# Designing a nanobody against endoribonuclease L-PSP

The surface this nanobody covers is a patch of loops on bacterial endoribonuclease L-PSP, where exposed backbone and leucine side chains lie between charged residues. Every structure and binding outcome here is a computed estimate, plausible perhaps, but never measured.

The target sequence: MLRVISTDKAPAAVGPYSQAIAAGGFLFVSGQIPLNPLTGELVTDFEGACRQSLENLFAVVAAGGSSLDNIVKVNIYVRDMGKFSILNEIYMTYFKEHKPARAVVEVSNLPKNAPVEMEAVAIIP

The starting nanobody: QVQLVESGGALVQPGGSLRLSCAASGFTVREYVMRWYRQAPGKEREWVATIFPKSGRTAYEDSVKGRFTISRDDARNTVYLQMNSLKPEDTAVYYCAKSGSGGDDYVDSMSWGQGTQVTVSS

Folding the sequences together gives this model.
């Protein structure tokens, strides 16, 4: 059975998608751009954007009944791979001991010209 | 068709109060994230307050916390901003904004009203 996940602690899903879907003991989290859910504004400085996207991701994971320690895959999309070391510095403040499988890919564009977008898969305990 | 009409802006002395209204048509305010923004002359627009769909949870910019209250009247399809203890720095045009529907929920793609002027001066 599919469960649709919705929370106001992350940007609302505006379009033909859900913030996350829970199925088969897994949680599939939609790509999170660094939109601040309080202000509705995009965070555009790269360091702050990485933080905002990760926090949006974790808010959806929590709403799905999971946690940071249960994230098994993170896919990260950046517009500028030259900022990879900054991404890693921010990322490691959240993923200290637990380190999910990860991909980082440079893309030509993202929604709203965001500098970063992150999606994840988690286990629901 | 989506329309947002702000009203209630006025000239008021420091320490005064105003209630702004945002009358909405073409959608149900309870179903969307509704926000107030403001723009002072020569400044960028800044976020003031948010009310979330259904639950009605609210959030505020730090400088207005405890002074401003966003609220919603679902029966009248109207969003309010109660502004107390007004200060000269609150002088701005205030805009009501609706999150996107069927498309984007980003600041640049939100639906906006025309704004209402609030002036706080002695």
């Amino acid at each position: 059975m599919l469960r649709v996940i919705s929370t106001d602690k992350a940007p609302a899903a505006v379009g033909p998608y859900s913030q996350a879907i829970a199925a088969g003991g897994f949680l599939f989290v939609s790509g999170q751009i660094p939109l601040n859910p309080l202000t509705g504004e995009l965070v555009t400085d790269f360091e702050g954007a990485c933080r905002q996207s990760l926090e949006n991701l974790f808010a959806v994971v929590a709403a799905g009944g999971s946690s940071l320690d249960n994230i098994v895959k993170v896919n990260i999309y950046v517009r500028d791979m030259g900022k990879f070391s900054i991404l890693n510095e921010i990322y490691m403040t959240y993923f200290k001991e637990h380190k999910p499988a990860r991909a980082v890919v440079e893309v030509s564009n993202l929604p709203k010209n965001a500098p970063v977008e992150m999606e994840a898969v988690a286990i629901i305990p | 068709q989506v329309q947002l009409v702000e009203s209630g802006g006025a000239l008021v002395q420091p320490g005064g109060s105003l209630r702004l209204s945002c009358a909405a048509s073409g959608f149900t305010v309870r179903e969307y994230v509704m926000r107030w923004y403001r723009q002072a002359p020569g400044k960028e627009r800044e976020w003031v307050a948010t009310i979330f769909p259904k639950s009605g949870r609210t959030a505020y910019e730090d400088s207005v916390k405890g002074r401003f209250t966003i609220s919603r009247d679902d029966a009248r399809n109207t969003v309010y901003l109660q502004m107390n203890s007004l200060k000269p720095e609150d002088t701005a045009v205030y805009y009501c904004a609706k999150s996107g529907s069927g498309g984007d929920d980003y600041v640049d793609s939100m639906s906006w009203g025309q704004g209402t002027q609030v002036t706080v001066s002695s």

Numbering runs sequentially along each chain, without an antibody scheme. Each round alters the current lead, the best design so far.

## The Leu38 loop and its surroundings

In the starting model, binder residues Arg35, Trp47 and Thr50 all hydrogen-bond to the backbone of target Leu38.

If you tried p.Arg35Glu with p.Phe52Leu in the binder, what outcome would you anticipate? A steep predicted decline. In CDR1, Arg35 bonds to the backbone of target Pro37 and Leu38, while Phe52 in CDR2 rests against target Asp8 and Leu38. The variant cannot be placed reliably, and either substitution could be responsible.

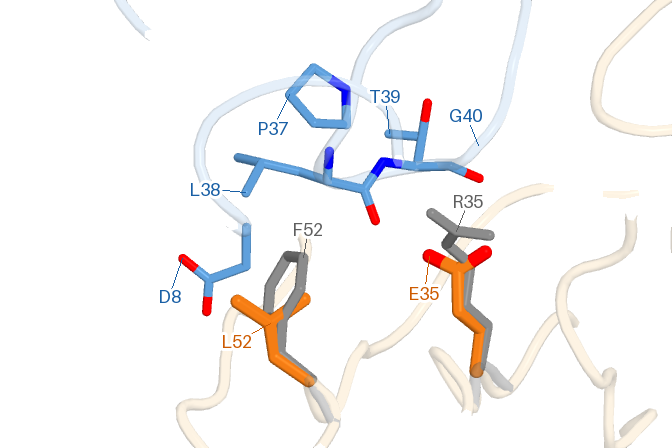
Binder p.Arg35Glu and p.Phe52Leu on the earlier pose, with old side chains gray, new ones orange, and target residues including Asp8, Pro37 and Leu38 blue. These views use one predicted model apiece and draw its polar contacts as dashes; the discussion ignores those that don't recur across predictions.

Could p.Gly103Trp cost the binder some of its grip? No, the modelled grip stays about as before, and the lead stands. Gly103 in CDR3 only grazes target Val14 and Gly15, and the much larger tryptophan finds no lasting partner.

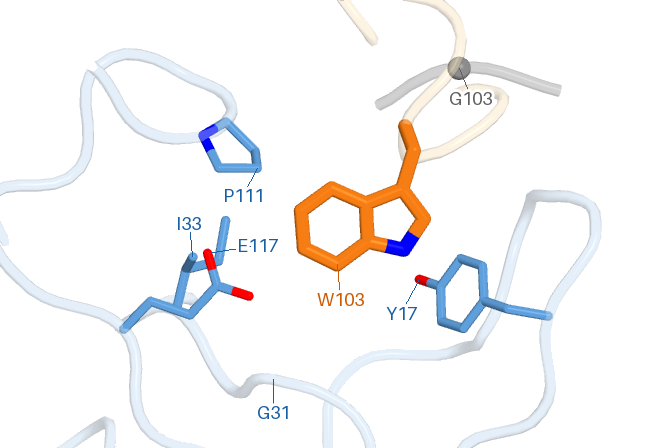
Binder p.Gly103Trp, with the old binder laid onto the new pose near target Tyr17, Ile33 and Pro111.

What is the expected outcome of p.Tyr106Phe? Probably unchanged binding, so tyrosine stays. This CDR3 residue lies against target Leu35 and Lys112, and phenylalanine retains the Lys112 contact. The hydroxyl therefore seems dispensable.

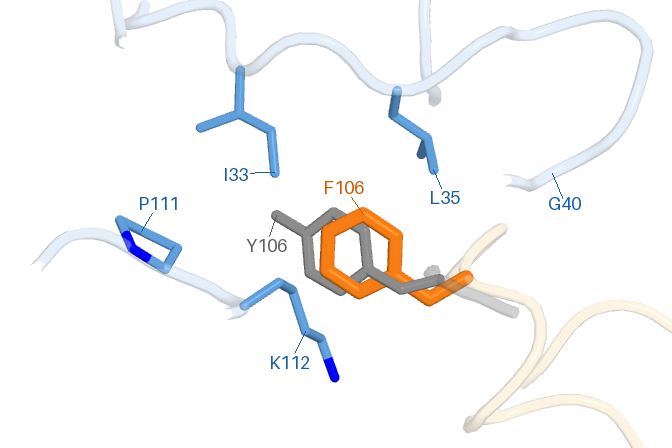
Binder p.Tyr106Phe beside target Leu35 and Lys112.

What is your verdict on p.Arg35Leu: a help, a hindrance, or neither? A major hindrance in the prediction. Arginine bonds to the backbone of target Pro37 and Leu38 and leans on Thr39, whereas the leucine variant has no dependable pose. This round isolates position 35. Neither leucine nor the earlier glutamate can replace arginine as a donor to backbone carbonyls, which plausibly explains both results.

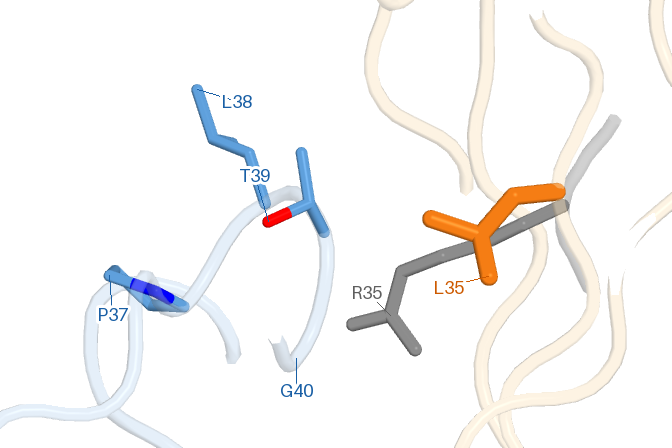
Binder p.Arg35Leu beside target Pro37, Leu38 and Thr39.

## The CDR2 and CDR3 faces

What would you anticipate from p.Phe52Asn with p.Tyr106Asp? A large decline in predicted binding. The original rings cover target Asp8 and Leu38 on one side, and Leu35 and Lys112 on the other. With small polar replacements, no convincing complex emerges. Lost nonpolar contact is a likely cause, though the two effects cannot be separated.

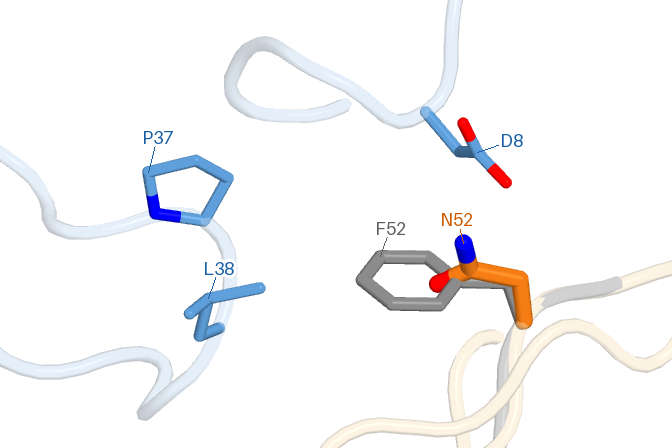
Binder p.Phe52Asn on the earlier pose, near target Asp8, Pro37 and Leu38.

Could p.Ala59Ile weaken the binder's hold? Yes, the computed hold loosens sharply. Ala59 in CDR2 sits against target Leu38, and the isoleucine variant has no trustworthy placement. A bigger hydrophobic group might seem a good partner for leucine, but there is probably no room for it.

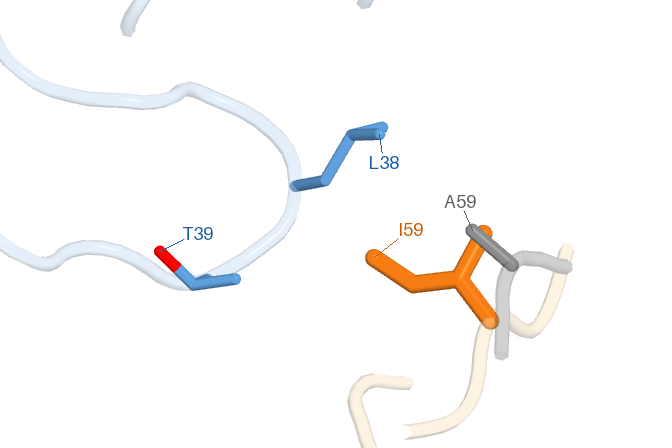
Binder p.Ala59Ile beside target Leu38 and Thr39.

What should we expect of p.Phe52Tyr with p.Tyr106Thr? Much diminished binding, by prediction. One substitution adds a hydroxyl to the ring touching target Asp8 and Leu38, and the other removes the ring touching Leu35 and Lys112. The resulting pose is too uncertain to show which matters more.

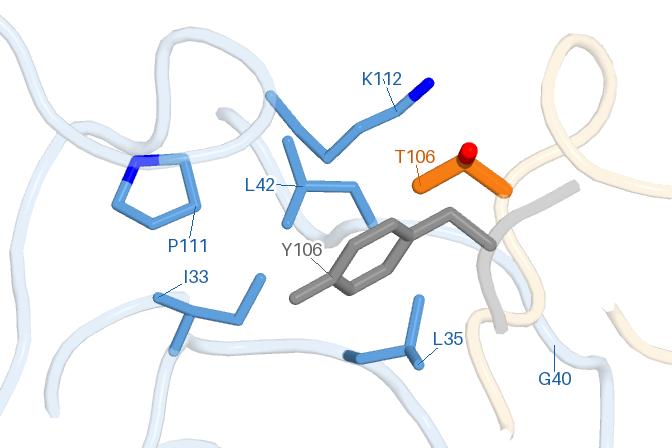
Binder p.Tyr106Thr on the earlier pose, near target Leu35 and Lys112.

## The rim of the interface

Are p.Pro53Ser and p.Ser101Glu together a help, a hindrance, or neither? A predicted help, and both enter the current lead. Neither position, in CDR2 and CDR3 respectively, touches the target steadily before or after. Elsewhere, however, binder Asp104 gains contact with target Val14 and a salt bridge to Lys112. The loops may settle differently, although neither substitution can claim the credit alone.

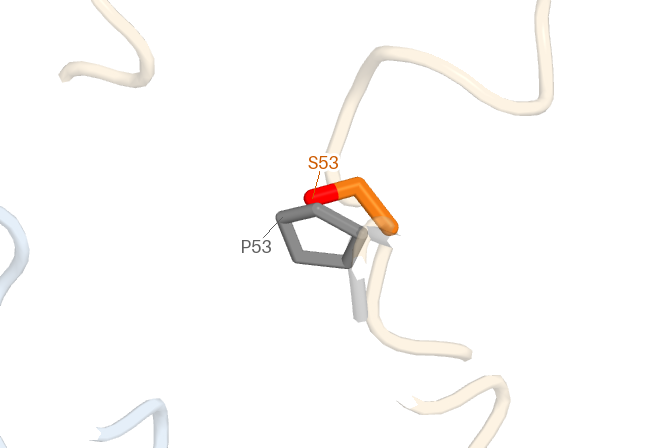
Binder p.Pro53Ser, with no target residue close enough to draw.

If you tried p.Ser55Thr, what would you anticipate? Essentially no predicted change, so the lead keeps serine. Ser55 in CDR2 just brushes target Asp8, while threonine hydrogen-bonds to it. Such a bond may gain little because it replaces bonds to water.

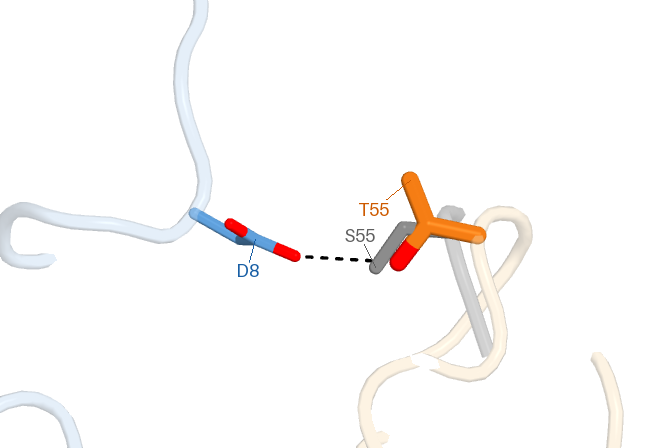
Binder p.Ser55Thr beside target Asp8.

Could p.Phe52Leu with p.Lys54Thr cost the binder some grip? Yes, the modelled grip loosens greatly. In the current lead, Phe52 nestles against target Asp8, Pro37 and Leu38, while its neighbor Lys54 has no stable partner. The variant lacks a reliable pose. Suspicion falls on the lost ring, but position 52 has not been changed alone.

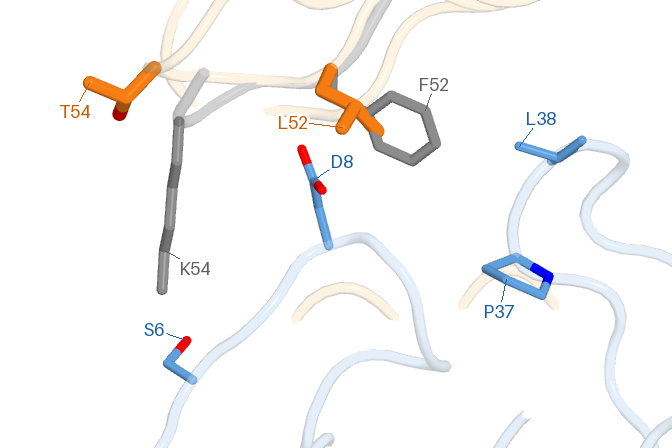
Binder p.Phe52Leu and p.Lys54Thr on the earlier pose, near target Asp8, Pro37 and Leu38.

What is the expected outcome of p.Asp108Gly? Probably improved binding, and the substitution is carried forward. Neither residue at this CDR3 position makes steady contact with the target, so contacts do not explain the gain. Added backbone freedom or the removal of a negative charge might contribute.

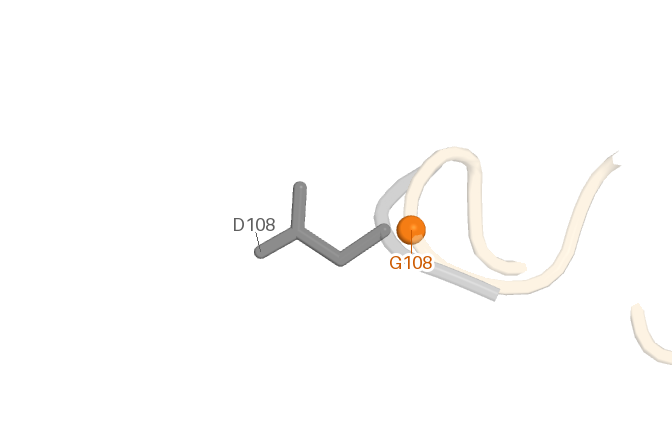
Binder p.Asp108Gly, with no target residue near enough to show.

How would you judge p.Ser55Tyr with p.Tyr106Gln: help, hindrance, or neither? A severe predicted hindrance. A bulky ring replaces the serine skimming target Asp8, while a flexible amide replaces the ring against Leu35 and Lys112. No clear binding arrangement remains, perhaps through crowding at the first site, lost packing at the second, or both.

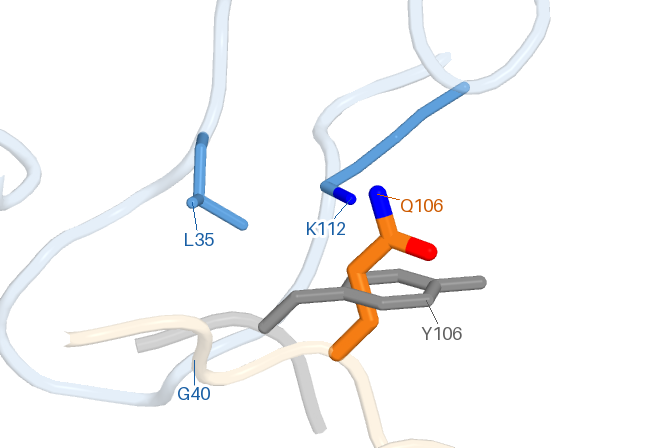
Binder p.Tyr106Gln on the earlier pose, near target Leu35, Gly40 and Lys112.

What would you anticipate from p.Val33Thr with p.Ser55Thr? A computed improvement, and both join the current lead. Position 33 in CDR1 has no persistent target contact either way. Thr55 again turns a glancing touch on target Asp8 into a hydrogen bond, and binder Phe52 picks up target Pro37, a contact that comes and goes between models. Since p.Ser55Thr alone made little difference in an earlier lead, the gain may depend on Thr33 or on the combination.

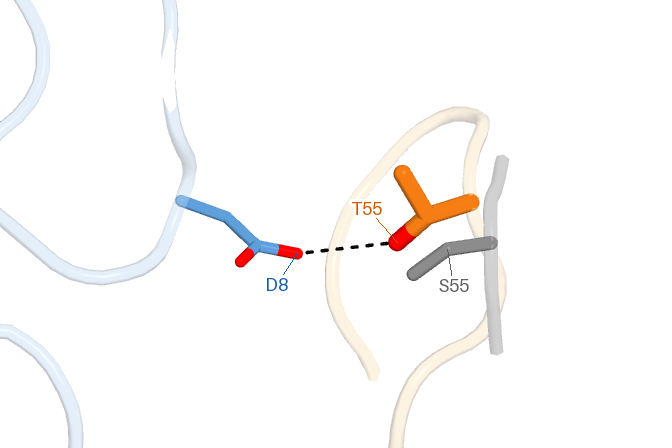
Binder p.Ser55Thr next to target Asp8.

## The Gly40 backbone and the charged flanks

Is p.Val107Leu a help, a hindrance, or neither? Neither, really, in the prediction, and valine stays. Both versions of this CDR3 residue touch target Gly40 and hydrogen-bond to it backbone to backbone, although leucine loses the contact with Glu41. The main chain may matter more here than the exact side chain.

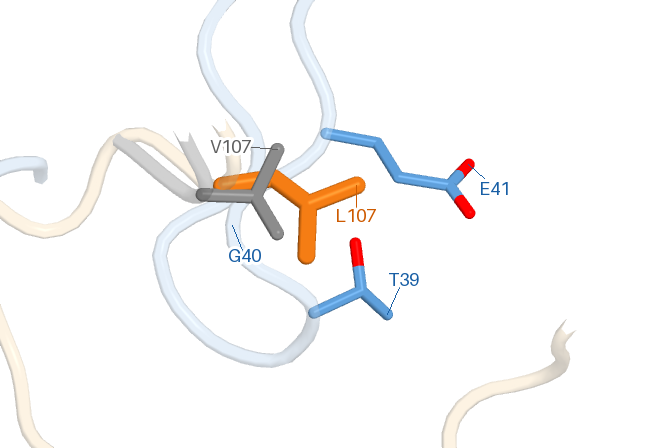
Binder p.Val107Leu beside target Gly40 and Glu41.

What is the expected outcome of p.Arg57Trp with p.Tyr106Asp? Probably diminished binding, so neither is kept. Arg57 in CDR2 forms a salt bridge with target Asp8, bonds to its backbone and lies along Lys9. Tryptophan merely skims Lys9 and Leu38. Binder Asp106 still touches target Leu35 and Lys112 and adds a salt bridge to the lysine, which suggests, without proving it, that losing arginine is the main cost.

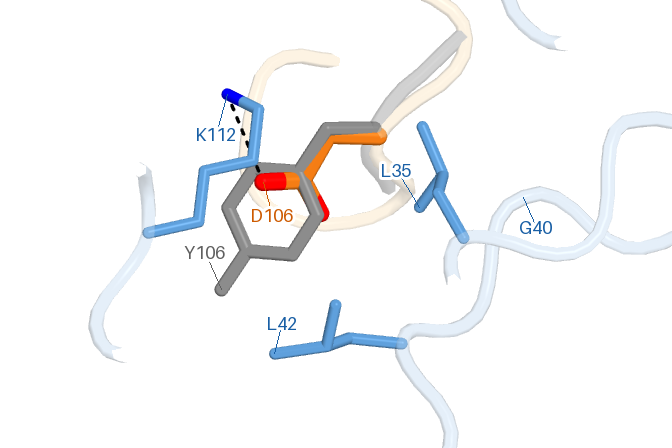
Binder p.Tyr106Asp beside target Leu35 and Lys112.

## The whole interface

The best design carries p.Val33Thr, p.Pro53Ser, p.Ser55Thr, p.Ser101Glu and p.Asp108Gly. It is predicted to be far better than the start, with a confidently modelled interface.

Its sequence: QVQLVESGGALVQPGGSLRLSCAASGFTVREYTMRWYRQAPGKEREWVATIFSKTGRTAYEDSVKGRFTISRDDARNTVYLQMNSLKPEDTAVYYCAKSGEGGDDYVGSMSWGQGTQVTVSS

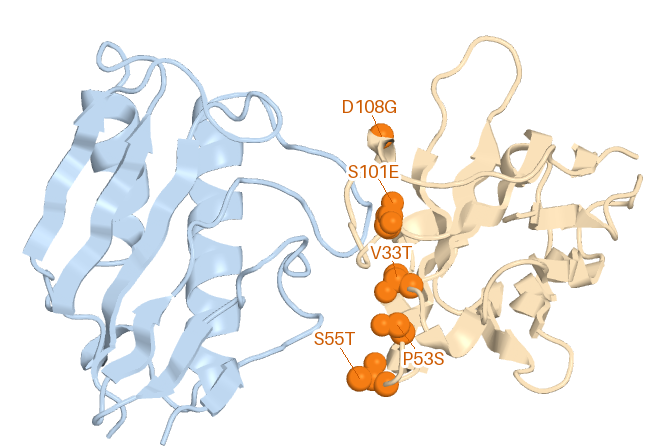
The final complex, with the target pale blue, the binder pale orange and side chains that differ from the start as orange spheres.

The predictions favor a binder that grasps the target's backbone from Pro37 to Gly40, using Arg35, Tyr37, Trp47, Thr50 and the main chain of residue 107. The clearest preferences are a long hydrogen-bond donor at binder position 35 and a small side chain at 59. Paired substitutions suggest keeping Phe52 against target Leu38 and the positive Arg57 against Asp8. At binder position 106, either tyrosine or phenylalanine serves, while every design with a nonaromatic replacement fares worse, though always alongside another change.

The models argue against removing the arginines, enlarging Ala59 or giving up those rings. Their gains come from around this core, with small polar residues at 33, 53 and 55, glutamate at 101 and glycine at 108, of which only the glycine is shown to help by itself.